# Antibody recognition of an ATP synthase delta/epsilon domain

The target was a protein from unclassified Candidatus Omnitrophota containing the N-terminal domain of the ATP synthase F1 delta/epsilon subunit.

Target sequence: MPIINIISIHKVIYKGRAESIILPGDTGVFEVMAFHKNIMSRLLRGNIEVDGTHFPIARGVVKVEGNTVTAVVEEE

Starting antibody Fv: VH: QVQLVQSGAEVKKTGSSVKVSCKASGYNISSNNVHWVRQAPGQALEWMGHFRYFIGTAKYNDKFKGRVTLTVDRSMSTAYMELSSLRSEDTAMYYCKTRKLNPEYWGQGTMVTVSS VL: DIVMTQSPDSLAVSLGERATINCKSSQSLLASASGENFLTWYQQKPGQPPKLLIYWADERESGVPDRFSGSGSGTDFTLTISSLQAEDVAVYYCQNEYTDKRTFGQGTKVEIK

The site spanned strands and loops, mixing nonpolar side chains such as I3, I22 and F35 with the basic R17 and the acidic E19, E31, E49 and D51. Antibody residues are marked VH or VL here, and unmarked residues belong to the target. Numbering is sequential along each chain.

All structures and changes in binding were computed, not measured. Each trial was compared with the baseline, the best design up to that point.

## Trial 1: VH L101G

VH L101G, in CDR-H3, was predicted to be harmless. The leucine had rested against Y14, V50, T53 and F55, whereas glycine only grazed D51. Giving up such nonpolar packing usually carries a cost, so the contacts did not explain the tolerance. The starting design remained the baseline.

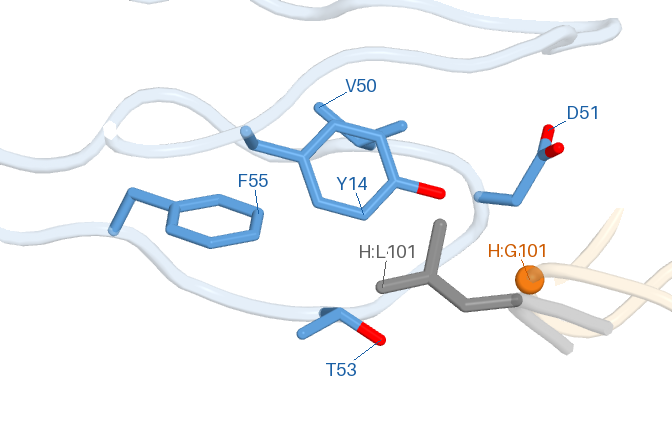
VH L101G is shown with the old side chain in gray, the new in orange, and target residues Y14, V50, D51, T53 and F55 in blue. The close-ups each come from a single predicted structure, whose polar contacts are dashed; only those that persist from model to model count as bonds in the text.

## Trial 2: VH L101P + VL F38L

The pair VH L101P + VL F38L, in CDR-H3 and CDR-L1, ranked lower and was dropped. VH L101 had covered the patch around Y14 and F55, and VL F38 had lain against M1, P2, I3 and N67. The variant could not be placed reliably on the target. Proline restricts the backbone and may have distorted CDR-H3, but this trial could not separate the edits.

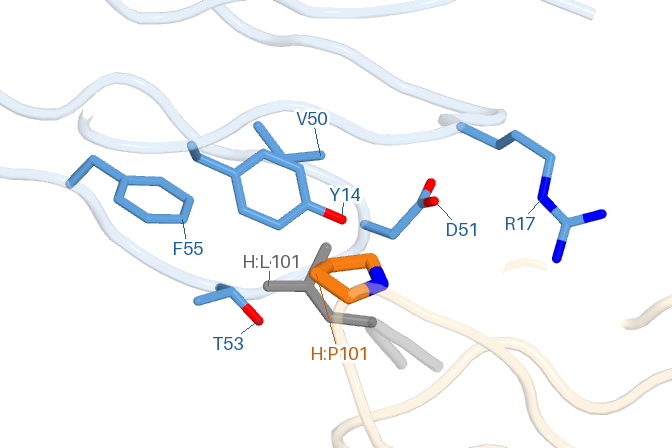
VH L101P is shown with Y14, R17, V50, D51, T53 and F55.

## Trial 3: VL S34G

With VL S34G in CDR-L1, the design ranked higher and became the baseline. Serine had only brushed I3 and T68, and glycine made no persistent contact, so direct interactions did not account for the gain. Glycine can adopt backbone angles that other residues resist, which may have let the loop settle more comfortably.

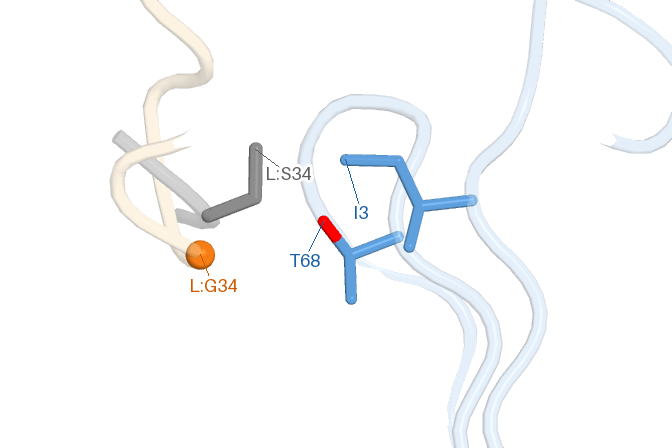
VL S34G appears with I3 and T68.

## Trial 4: VH S31R

The CDR-H1 edit VH S31R was predicted to be helpful and was carried forward. The short serine had scarcely reached E49 and G52, while arginine formed a salt bridge with E49. Its length and positive charge probably turned a marginal position into a useful partner for this acidic part of the site.

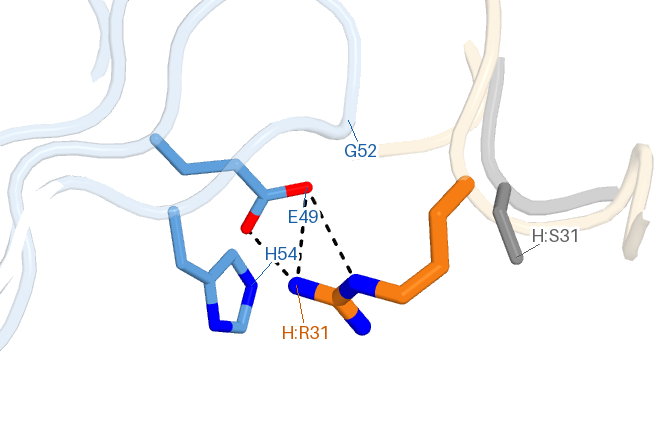
VH S31R is drawn with E49, G52 and H54.

## Trial 5: VH R99Y

VH R99Y, in CDR-H3, ranked level with the baseline and was not adopted. Arginine had formed a salt bridge with D51, but had also pressed against the like-charged R17. Tyrosine preserved a hydrogen bond to the R17 backbone and lay against M1, R17, E19 and D51. Broader packing and relief from repulsion may have offset the lost salt bridge.

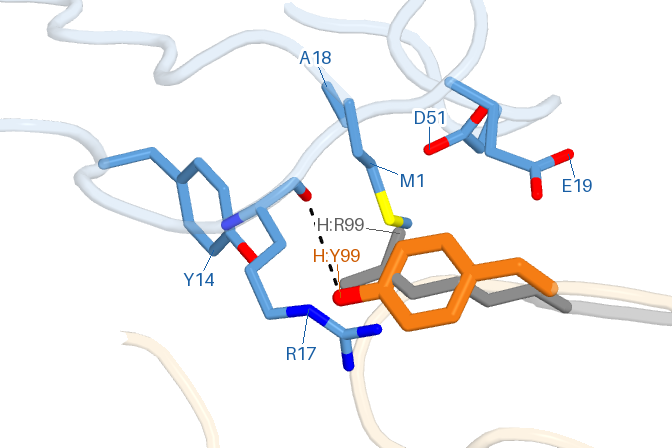
VH R99Y is shown among M1, R17, E19 and D51.

## Trial 6: VL F38L

On its own, VL F38L ranked higher and joined the baseline. Leucine gave up the phenylalanine's contact with M1 but stayed against I3 and N67. Nearby, VL A33 exchanged a backbone hydrogen bond to T68 for packing against E65 and T68, suggesting that the smaller side chain let CDR-L1 reseat. The result also made proline the likelier cause of the decline in trial 2.

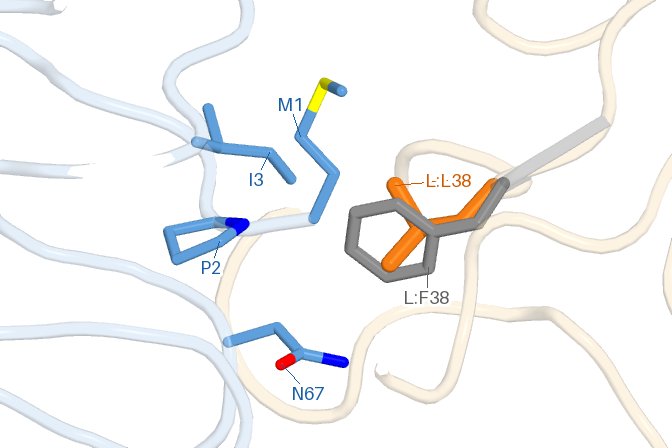
VL F38L appears with M1, P2, I3 and N67.

## Trial 7: VH R52D

VH R52D, in CDR-H2, was predicted to be very harmful and was discarded. Arginine had leaned on M33 in the baseline and had also paired with E31 in the starting design. The variant had no dependable bound arrangement, leaving its contacts unknown. Repulsion between the new carboxylate and E31 was a plausible cause.

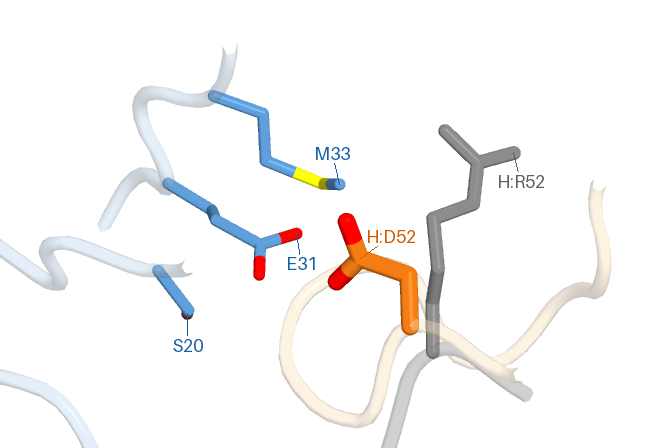
VH R52D is laid onto the earlier design's pose, with S20, E31 and M33.

## Trial 8: VH R99D

The charge reversal VH R99D ranked far lower, and the baseline stood. Arginine had linked the R17 backbone and D51, but no trustworthy complex emerged with aspartate. Although an acid might seem a natural partner for R17, this position also lay near E19 and D51. Since tyrosine had been tolerated, the likely problem was negative charge or lost bulk, more than the missing salt bridge.

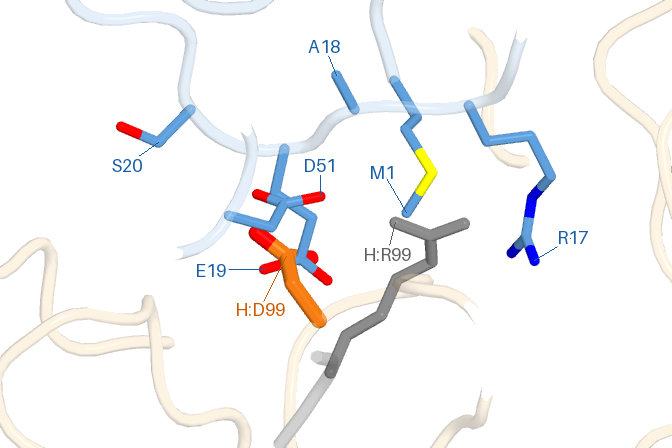
VH R99D is superimposed on the earlier design's pose, with M1, R17, E19 and D51.

## Trial 9: VH R99Y + VL A31D

Together, VH R99Y + VL A31D were predicted to be helpful, and both entered the baseline. Tyrosine again traded the D51 salt bridge for packing, here against M1, R17 and D51, and kept the bond to the R17 backbone. In CDR-L1, alanine had only skimmed I3 and T68. Aspartate settled against I3 and N67 and hydrogen-bonded to T68 and the N67 backbone, while VL A33 lost its packing against T68.

The level result in trial 5 hinted that these new bonds mattered. However, VL A31D was never tried alone and the baseline had since changed, so the gain could be assigned only to the pair.

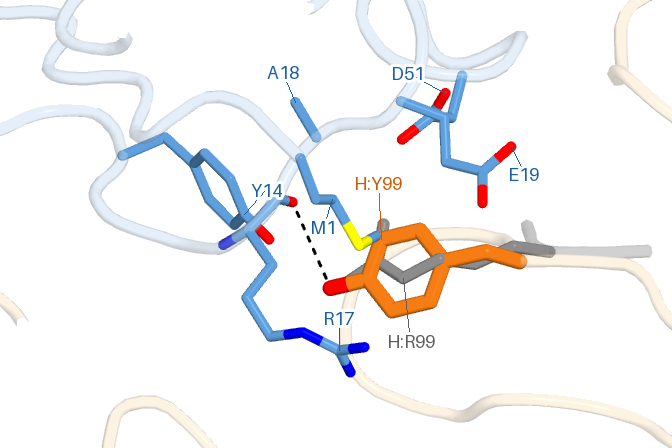
VH R99Y is drawn with M1, Y14, R17, A18, E19 and D51.

## Trial 10: VL D31Q

VL D31Q ranked far lower and was rejected. Glutamine still touched I3 and N67 and bonded to the N67 backbone. It even added contact with G66 and a hydrogen bond to the E65 backbone, but the bond to T68 disappeared. This corner of the site seemed to prefer the short reach or the charge of aspartate, whose carboxylate is a good acceptor for a threonine hydroxyl.

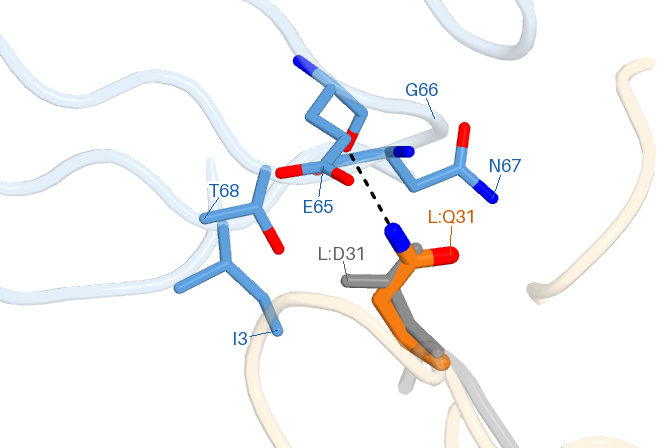
VL D31Q is shown with I3, E65, G66, N67 and T68.

## Trial 11: VL E59K + VL E97D

Combining VL E59K + VL E97D left the ranking about the same, and neither was kept. VL position 59, in CDR-L2, had no lasting target contact with either charge. In CDR-L3, aspartate reproduced the glutamate's salt bridge with R17, along with its packing and backbone hydrogen bond with M1. The shorter acid apparently sufficed, and the loss of a salt bridge between VL E36 and K15 brought no evident net cost.

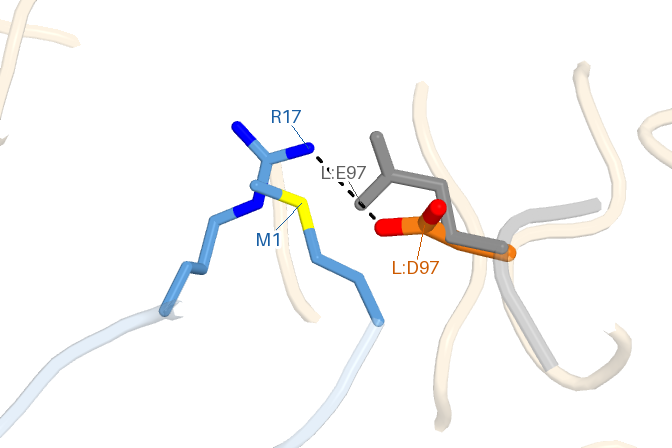
VL E97D appears with M1 and R17.

## Trial 12: VH R52Q

VH R52Q was predicted to be harmless, leaving the baseline as it was. Glutamine maintained the contact with M33 but lacked the salt bridge that arginine made with E31 in this baseline. Positive charge therefore seemed dispensable here. The steep fall with aspartate more likely reflected its negative charge or shorter reach.

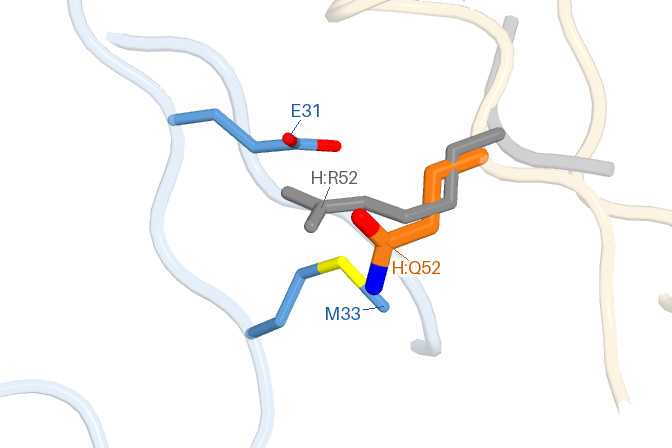
VH R52Q is drawn with E31 and M33.

## Trial 13: VL Y98F

The CDR-L3 edit VL Y98F ranked alongside the baseline and was not retained. Both rings rested on F35, and the backbone hydrogen bond to N67 survived, so the hydroxyl appeared unnecessary. Elsewhere, VH Y99 lost its contacts with R17 and D51 without an apparent penalty.

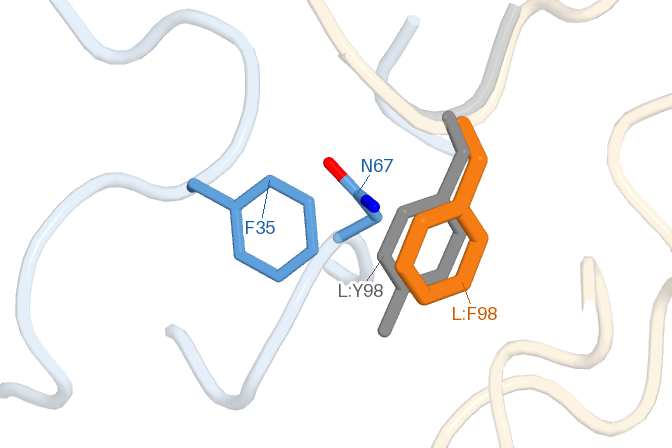
VL Y98F is shown with F35 and N67.

## Trial 14: VL D100F

VL D100F, also in CDR-L3, made no appreciable difference to the ranking and was set aside. Aspartate had been at the fringe of M33 and A34, and phenylalanine made only glancing contact with A34. A large change in chemistry probably mattered little because neither side chain engaged the target closely.

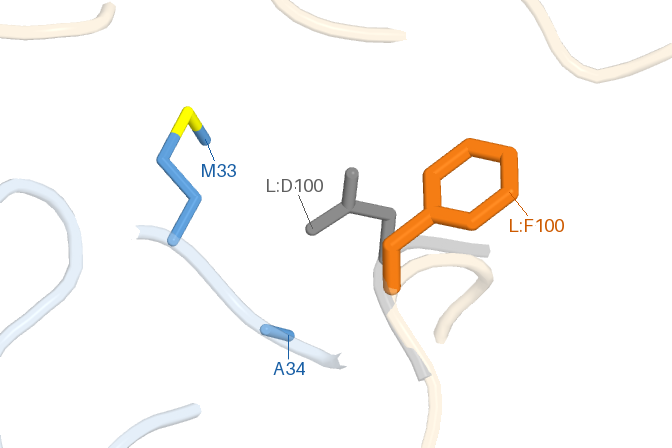
VL D100F appears with M33 and A34.

## Trial 15: VH N33F

In CDR-H1, VH N33F was predicted to be harmful and was not carried forward. Asparagine had lightly touched E19, S20 and M33, whereas phenylalanine pressed against E19 and M33. VH Y99 gained contacts with R17 and A18, as did VL D100 with F35. However, the hydrogen bonds from VH N32 to the D51 backbone and from VH Y53 to E49 were lost, and VH F54 left V29. The bulky ring may have shifted neighboring loops away from more valuable interactions.

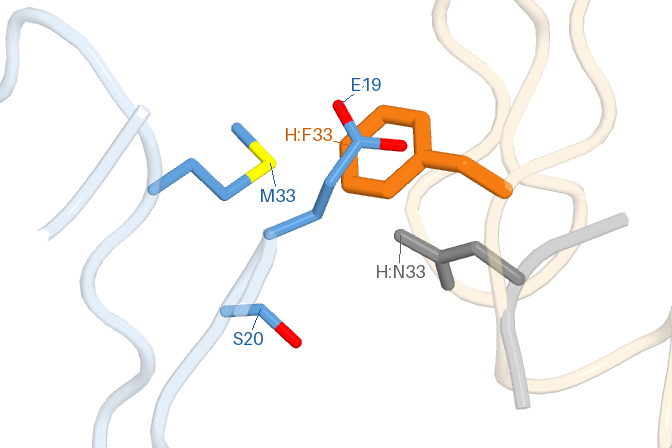
VH N33F is drawn with E19, S20 and M33.

## Trial 16: VH H50N

With VH H50N in CDR-H2, the design ranked about the same, and the baseline was unchanged. Histidine had marginal contact with M33, and asparagine had similarly faint contact with E19. The salt bridge between VH R52 and E31 disappeared, again suggesting that it contributed little.

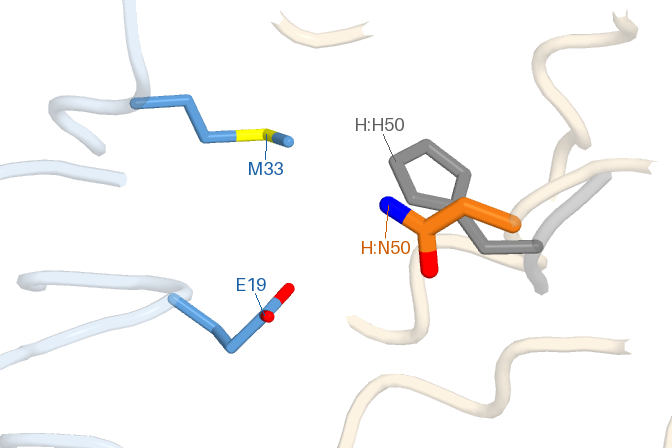
VH H50N is shown with E19 and M33.

## The final design

The best design was that of trial 9, carrying VH S31R + VH R99Y + VL A31D + VL S34G + VL F38L. It ranked far higher than the start, and its interface was predicted with confidence.

Final sequences: VH: QVQLVQSGAEVKKTGSSVKVSCKASGYNISRNNVHWVRQAPGQALEWMGHFRYFIGTAKYNDKFKGRVTLTVDRSMSTAYMELSSLRSEDTAMYYCKTYKLNPEYWGQGTMVTVSS VL: DIVMTQSPDSLAVSLGERATINCKSSQSLLDSAGGENLLTWYQQKPGQPPKLLIYWADERESGVPDRFSGSGSGTDFTLTISSLQAEDVAVYYCQNEYTDKRTFGQGTKVEIK

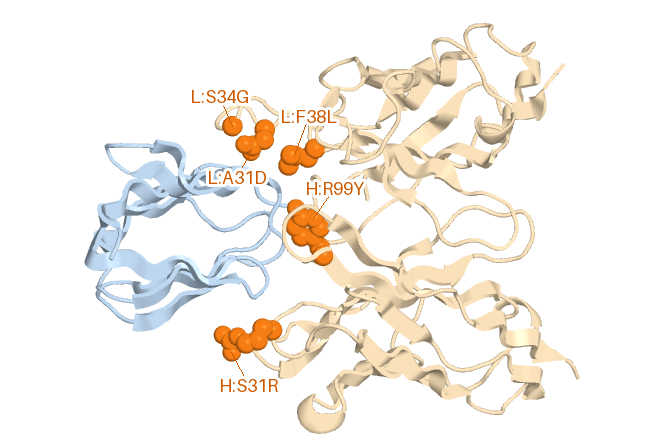
The whole final complex is shown with the target in pale blue, the binder in pale orange, and side chains that differ from the start as orange spheres.

## What this target wants from a binder

In CDR-L1, facing I3, N67 and T68, the predictions favored compact residues: a hydrogen-bonding aspartate at VL 31, glycine at VL 34, and leucine over phenylalanine at VL 38. Across the interface, they favored arginine at VH 31 to reach E49. VH 99 accommodated a large side chain, either arginine or tyrosine, between R17 and D51.

The modelled interface also rested on the aromatic VH Y53 and VH F54 around I22, on VL W56 against I3 and R17, and on VH E104 paired with R17, although none of these was edited. VL 97 accepted either acid opposite R17, and VL 98 either tyrosine or phenylalanine against F35. The VH L101 side chain and the salt bridge to E31 appeared less important than their contacts suggested.

The predictions most strongly disfavored aspartate at VH 52 or VH 99, both near target acids, and glutamine in place of VL D31. They also argued against a bulky ring at VH 33 and, less certainly, proline at VH 101.